Q: Which surface does the nanobody cover on this target, a GGDEF domain-containing protein from Anaerostipes?

Target: MFTGDKASARLFCMERDITELKQQQIKLKTSAMLDGSTGLYNKKTSEHMIRQRLGKQSEGQKYALFMIDIDDFKAINDSYGHMEGDAVIAQTALQLKKLFSPADITGRFGGDEFIVFFDEISDRKEIEEKAEKIKEMLRSAGMNVSFSVGIAVSEGRNMTFEVLYKKADSALYATKQRGKDGYTIYTVSEV

Starting nanobody: QVQLVESGGGLVQAGGSLRLSCAASGRTISRYSMGWFRQAPGKERESVAAIGAITSGRHYADSVKGRFTISRDNSKNTVYLQMNSLKPEDTAVYYCAALRNLDGFTADEVLYWGQGTQVTVSS

In silico complex, binder last:
């Protein structure tokens, strides 16, 4: 009688079942963290991760929050259709993934709105270089689409996400008021 | 006004290849989504392939997916349709079109039609 063989087969099947359950749990957790259409972090996860990262900043450590809007996105949908609008969103996400590393926090906050948290900055010129690359990232790929970017730069350990976000949003508004297709950088101090 | 003139049609054996060209004049095509349509004898004109104005995203009818490739060269004001692994059921007059937009990818969205070029695929 092959009782040992049957017991080995059942143990193997149980081990496979536990592995499959773990894989399923990982997939569920990952999908809950990501925007389904772009694969960037969703709004909730982005906010959570940024708050955690801010809480771990050292004194003197610089970081920046980028808020990025696709210029005239409604007009793109109205003039070219929603399939083109969806393609523009997908291309934006693809280019942002190329410009930033997996260590950066890149998320989609709305339909045409994206956010990036970029820290461990040693040279302010890094922020300006990233901003310029974001501004041009679709045009450099041959697509006639521009962006408005608002950037809040800060340092140190007492910054909250809410303060940083409000300042980045104000910078974004300033960019839009100057005719879009550009960026504005504000420095935010601890008070 | 955009004028569209197709070329490259003809007789080809099944399994063969053809490349259609659509030369545009009057205005640049860079501002238009572009498409190819076809009409077989006794049938309605149907969508074949389209390419987006902004992203150059490519879209195909299920019947040609994997066999046909649409492309554009804005510097030459030209759209192409590479047709591989041709079948007798691909026999039709092929029309280049400038589209209002890609939603639905239907004849209702066509702003300007070309004159058409005949493609005949023999068994």
């Amino acid at each position: 009688m092959f009782t040992g063989d049957k017991a080995s087969a059942r143990l193997f099947c149980m081990e496979r079942d536990i592995t499959e359950l773990k894989q399923q749990q990982i997939k569920l957790k990952t999908s809950a963290m990501l925007d389904g259409s772009t694969g960037l972090y969703n709004k909730k996860t982005s906010e959570h991760m940024i708050r955690q990262r801010l809480g771990k900043q050292s004194e003197g450590q610089k970081y920046a929050l980028f808020m990025i809007d696709i210029d005239d996105f409604k007009a793109i949908n109205d003039s070219y259709g929603h399939m083109e609008g969806d393609a523009v969103i997908a291309q934006t996400a693809l280019q942002l993934k190329k410009l930033f590393s997996p260590a950066d926090i890149t998320g989609r906050f709305g339909g045409d709105e994206f956010i990036v948290f970029f820290d461990e900055i040693s040279d302010r010129k890094e922020i300006e270089e990233k901003a310029e690359k974001i501004k041009e990232m679709l045009r450099s790929a041959g697509m006639n689409v521009s962006f408005s970017v608002g950037i809040a730069v800060s340092e140190g350990r007492n910054m909250t996400f809410e303060v940083l976000y409000k300042k980045a949003d104000s910078a974004l508004y300033a960019t839009k008021q100057r005719g879009k297709d550009g960026y504005t950088i504000y420095t935010v101090s601890e008070v | 006004q955009v004028q569209l003139v197709e070329s490259g049609g003809g007789l080809v054996q099944a399994g063969g290849s053809l490349r259609l060209s659509c030369a545009a004049s009057g205005r640049t095509i860079s501002r238009y989504s572009m498409g190819w349509f076809r009409q077989a004898p006794g049938k309605e004109r149907e969508s074949v392939a389209a390419i987006g104005a902004i992203t150059s995203g490519r879209h195909y009818a299920d019947s040609v997916k994997g066999r046909f490739t649409i492309s554009r060269d804005n510097s030459k004001n030209t759209v192409y349709l590479q047709m591989n692994s041709l079948k007798p059921e691909d026999t039709a007059v092929y029309y280049c079109a400038a589209l209002r937009n890609l939603d639905g990818f239907t004849a209702d969205e066509v702003l300007y039609w070309g004159q058409g070029t005949q493609v005949t695929v023999s068994s």

A: The modelled site spans the target's helical residues from Ile76 to Val88, the intervening loop residue Gly81, and the loop from Gly142 to Val145. Numbering is sequential along each chain, not by an antibody scheme. All structures are predicted, and every outcome comes from comparing computed interfaces, not from measurement. Each variant is judged against the parent sequence, the best so far.

Q: What does Ile54Leu do in the nanobody's CDR2?

A: The starting design cannot be placed reliably, so Ile54's contacts are unknown. Predicted affinity rises, and this becomes the parent sequence. Leu54 nestles among the target's Ile76, Tyr80, Val88 and Val145, while its backbone hydrogen-bonds to Glu84. Leucine branches farther from the backbone than isoleucine, which probably suits this hydrophobic patch.

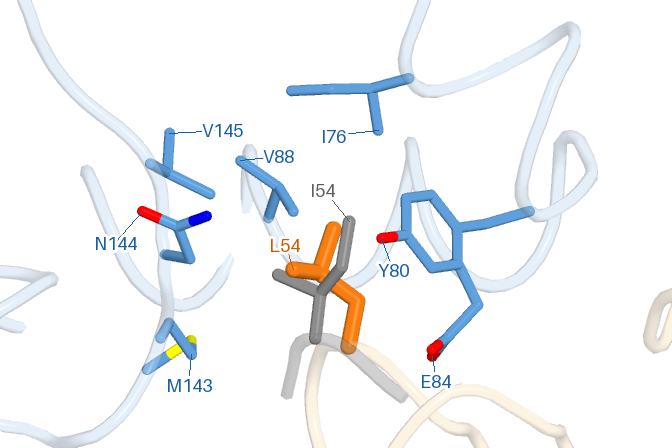
Ile54Leu near the target's Ile76, Tyr80, Val88 and Val145, with the old side chain gray, the new one orange and target residues blue. Throughout, dashed lines are the polar contacts of just the one model drawn; a bond that most other predictions lack is treated as absent in the text.

Q: And Gly104Ser, in CDR3?

A: Gly104 has no consistent contact with the target. The variant ranks about the same and is not kept. Serine makes no lasting contact either, which may explain the indifference.

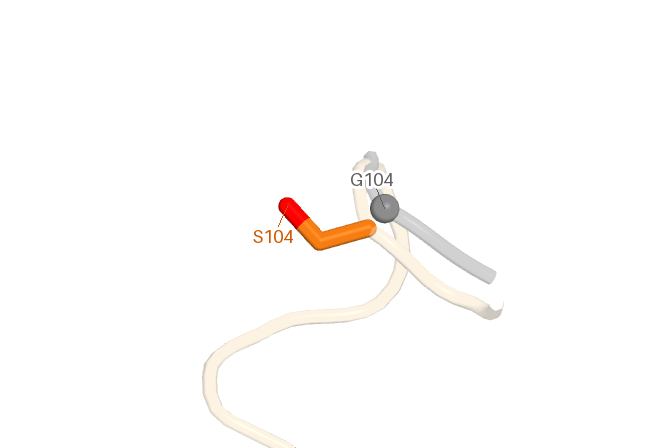
Gly104Ser, with no target residue close enough to draw.

Q: What about Ser33Lys in CDR1 together with Leu54His?

A: Ser33 has no regular partner, while Leu54 occupies the hydrophobic patch. The modelled interaction gets much weaker, and the pose becomes uncertain. Polar histidine may suit the patch poorly, but the lysine could also be responsible.

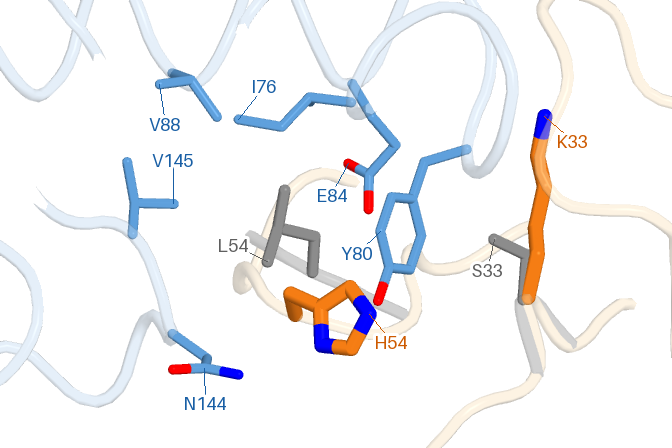
Leu54His and Ser33Lys laid onto the parent pose, near the target's Ile76, Tyr80 and Glu84.

Q: How does Thr55Leu fare in CDR2?

A: Thr55 hydrogen-bonds to the target's Glu84 through both backbone and side chain, and rests against Ala87, Val88 and Met143. Predicted affinity falls sharply. No dependable pose remains, perhaps because leucine is larger and lacks the hydroxyl.

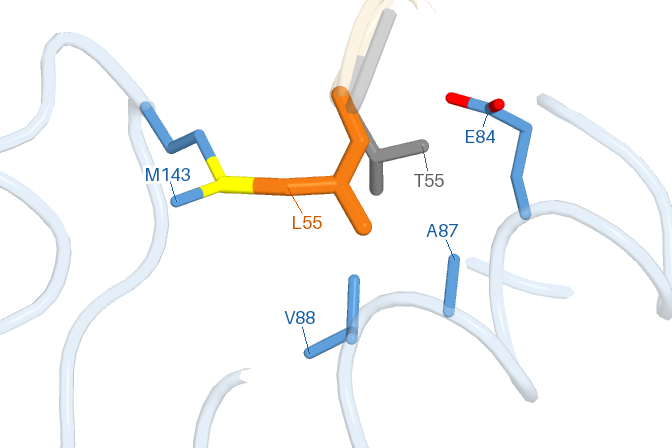
Thr55Leu beside the target's Glu84, Ala87, Val88 and Met143.

Q: And Thr55Phe?

A: This replaces the same Glu84-bonding threonine, and it ranks far worse. The nanobody's placement is again doubtful. Both substitutions suggest that hydrophobic bulk cannot stand in for a compact hydrogen-bond donor here.

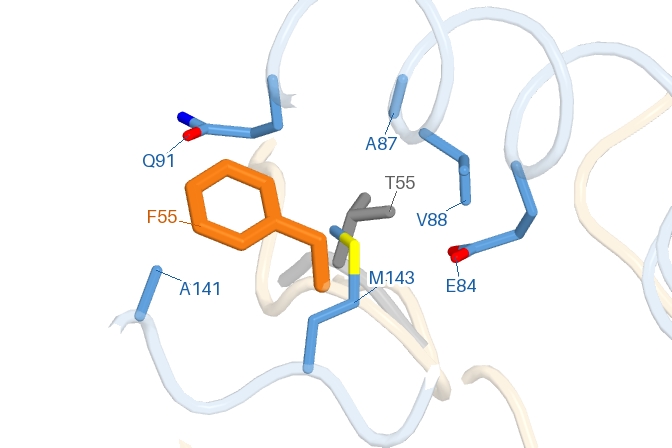
Thr55Phe among the target's Glu84, Ala87, Val88 and Met143.

Q: What happens with Gly52Ser, also in CDR2?

A: Gly52 only grazes the target's Glu84. Predicted affinity is much lower, with no trustworthy pose. So faint a contact hardly explains that; the loop may need glycine's small size or backbone freedom.

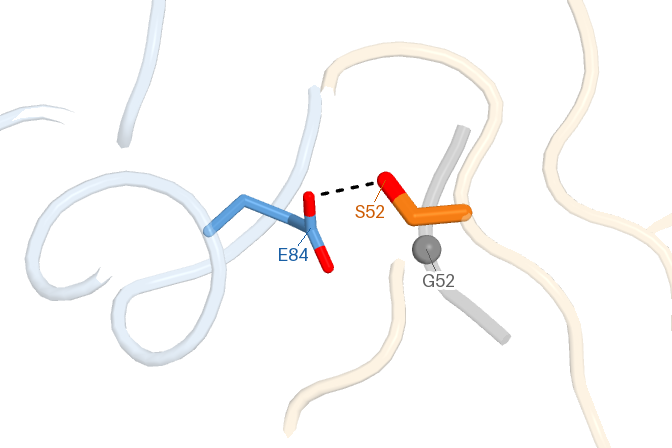
Gly52Ser next to the target's Glu84.

Q: What about Gly52His with Asp103Gly?

A: Gly52 skims Glu84, while Asp103, in CDR3, lies against the target's Gly81 and His82 and hydrogen-bonds to the backbone of His82 and Met83. The pair is far inferior by the score and leaves the pose unresolved. Given the serine result, histidine could suffice to explain this, though neither substitution is isolated.

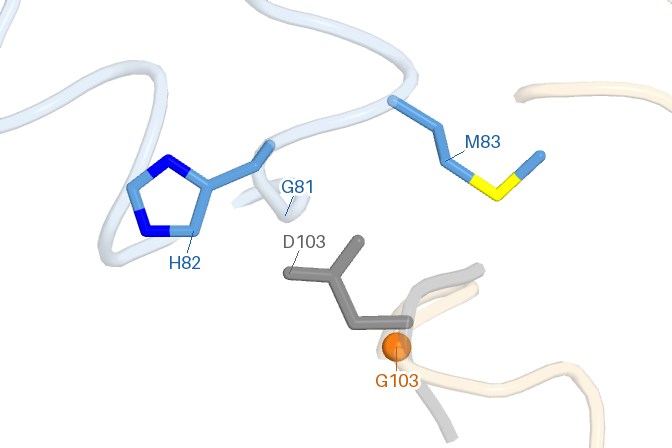
Asp103Gly laid onto the parent pose, beside the target's Gly81, His82 and Met83.

Q: What does Ala53Arg do?

A: Ala53, in CDR2, touches the target's Tyr80, and its backbone hydrogen-bonds to Glu84. The modelled interaction weakens greatly, and the nanobody has no clear position. Although arginine could in principle pair with Glu84, it probably lacks room here.

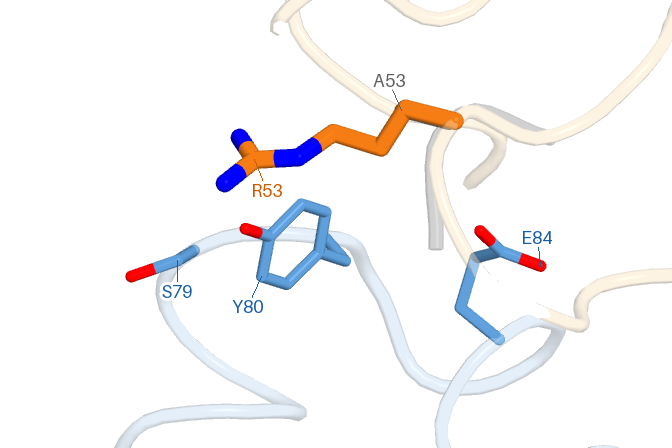
Ala53Arg laid onto the parent pose, near the target's Ser79, Tyr80 and Glu84.

Q: And Asp103Leu?

A: This removes the carboxylate that bonds to the target's backbone at His82 and Met83. Predicted affinity is essentially unchanged, so the parent sequence stays. Leu103 still meets Gly81 and His82. The nanobody's Leu102 gains a backbone-to-backbone hydrogen bond with the target's Met83, which the nanobody's Phe105 now also touches, possibly offsetting the loss.

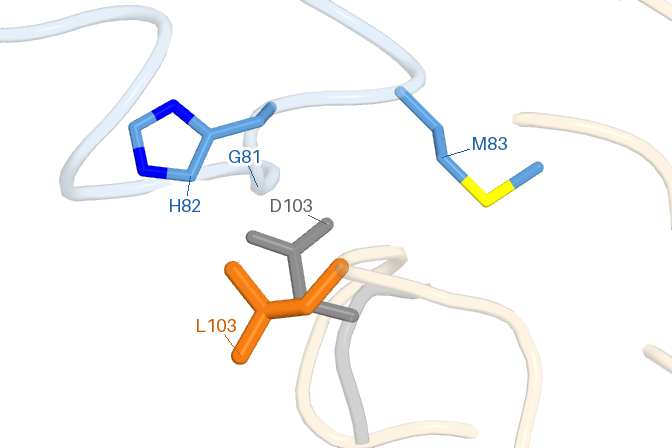
Asp103Leu beside the target's Gly81, His82 and Met83.

Q: How about Leu54Val?

A: Leu54 reaches the target's Ile76, Tyr80, Val88 and Val145. The variant ranks worse, and its pose is unreliable. Valine is shorter and, like the original isoleucine, branches next to the backbone, so shape seems to matter beyond hydrophobicity.

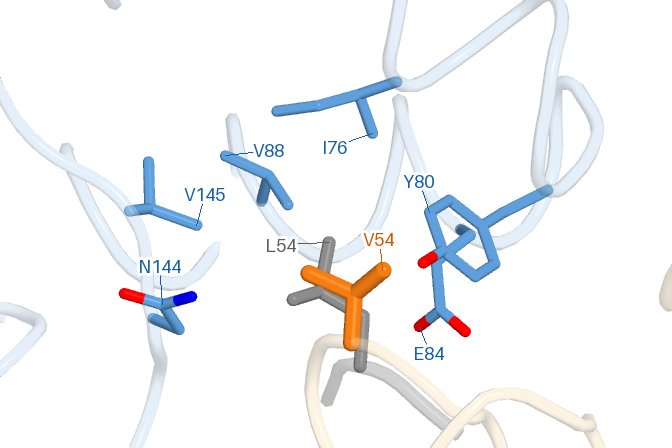
Leu54Val facing the target's Ile76, Tyr80, Val88 and Val145.

Q: What follows from Gly52Ile?

A: The glycine just brushes Glu84. With isoleucine, predicted affinity falls steeply and no convincing pose emerges. Polar and nonpolar replacements fare alike, suggesting a constraint on space or loop shape.

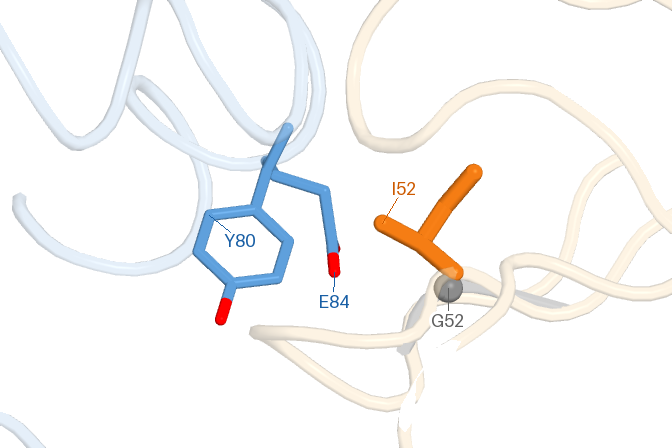
Gly52Ile laid onto the parent pose, near the target's Tyr80 and Glu84.

Q: And Leu54Asn with His59Leu?

A: Leu54 sits in the hydrophobic patch, and His59, also in CDR2, leans on the target's Met83. Together the substitutions rank much worse, leaving the arrangement uncertain. An amide among nonpolar side chains is a plausible cause, but losing His59 may contribute.

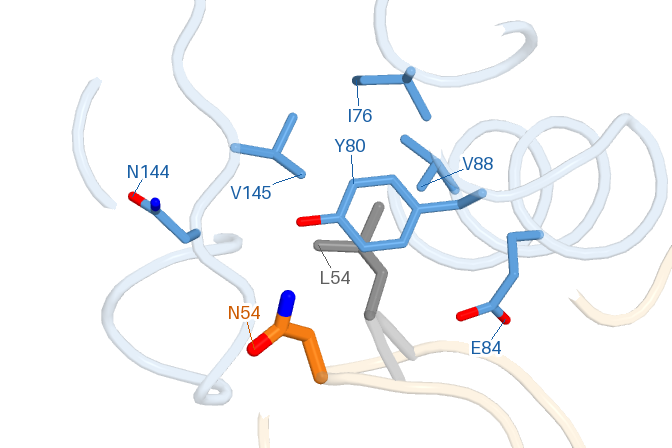
Leu54Asn laid onto the parent pose, near the target's Ile76, Tyr80, Val88 and Val145.

Q: What does Gly57Val do in CDR2?

A: Gly57 makes only glancing contact with the target's Glu84. The modelled interaction gets stronger, making this the new parent sequence. Val57 settles against Ala87, and the nanobody's Ser33 gains a hydrogen bond to Glu84. Valine probably adds nonpolar contact and may steady the loop.

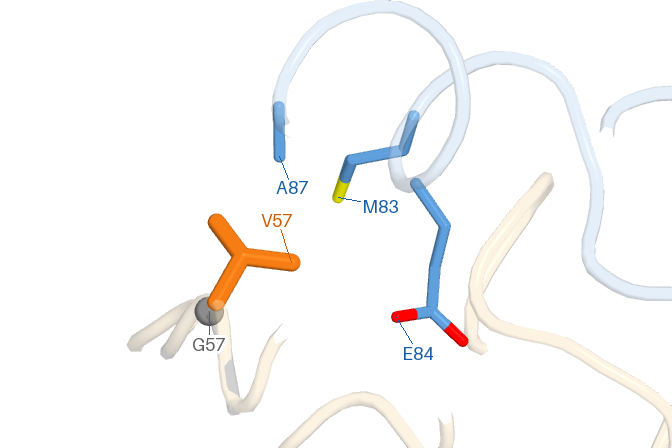
Gly57Val beside the target's Met83, Glu84 and Ala87.

Q: What about Leu54Arg with Leu102Asn?

A: Leu54 now contacts the target's Ile76, Tyr80 and Val145, while Leu102, in CDR3, lies against Met83 and Glu84. Predicted affinity is far lower, without a credible pose. Both substitutions put polar groups where leucines met the target, and either could be costly.

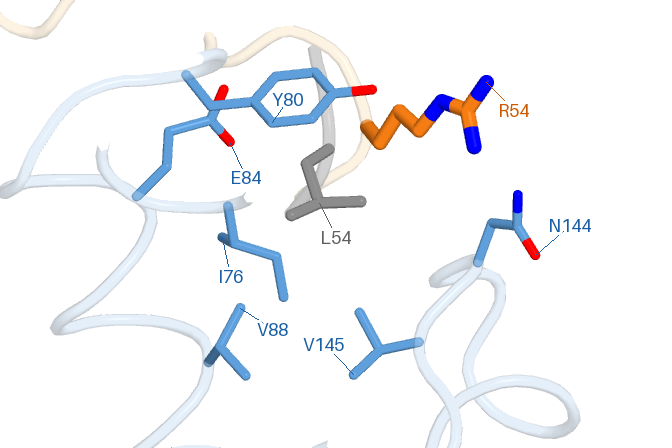
Leu54Arg laid onto the parent pose, near the target's Ile76, Tyr80 and Val145.

Q: And Arg31Glu with Arg58Thr?

A: Arg31, in CDR1, scarcely reaches the target's Tyr80, and Arg58, in CDR2, has no persistent partner. The variant is superior by the score and is carried forward. Neither new residue keeps contact with the target, so contacts do not explain the gain. Reduced positive charge might matter, but neither substitution can be credited alone.

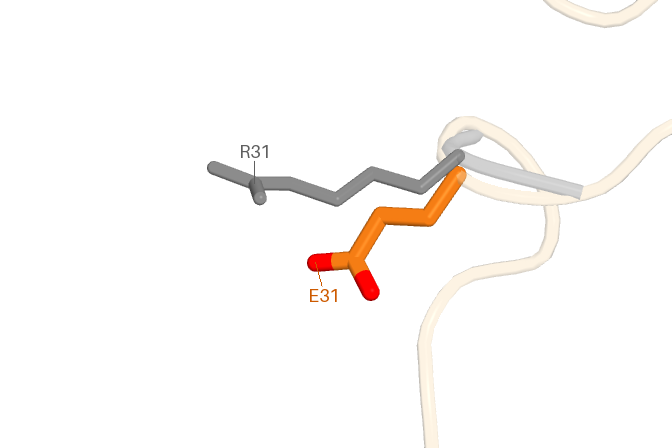
Arg31Glu, with no target residue close enough to draw.

Q: Which design is best overall?

A: The one combining Arg31Glu, Ile54Leu, Gly57Val and Arg58Thr. It ranks far better than the start, with a moderately confident predicted interface.

Final nanobody: QVQLVESGGGLVQAGGSLRLSCAASGRTISEYSMGWFRQAPGKERESVAAIGALTSVTHYADSVKGRFTISRDNSKNTVYLQMNSLKPEDTAVYYCAALRNLDGFTADEVLYWGQGTQVTVSS

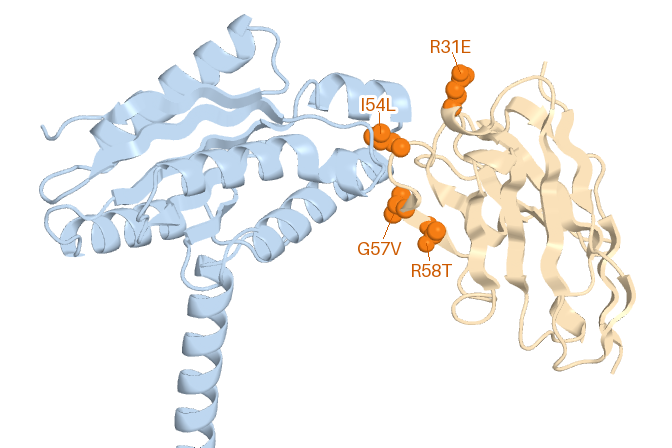
The final complex, with the target pale blue, the nanobody pale orange and side chains that differ from the start as orange spheres.

Q: What does this target want from a binder?

A: The predictions favor an interface centred on CDR2. The target's Glu84 takes hydrogen bonds from the nanobody's backbone at positions 53 to 55 and from the hydroxyls of Ser33 and Thr55. Leucine at 54 suits the target's Ile76, Tyr80 and Val145, and valine at 57 covers Ala87. Position 52 appears to need glycine, and 53 a small side chain.

The nanobody's His59 and Leu102 cover the target's Met83, and Asn101 meets Tyr80 and Gly81, though their individual worth is untested. Position 103 accepts aspartate or leucine, and 104 glycine or serine. The predictions argue against any side chain at 52, arginine at 53, large hydrophobic residues at 55, and valine or isoleucine at 54. Polar residues at 54 also look unfavorable, although they appear only alongside other substitutions.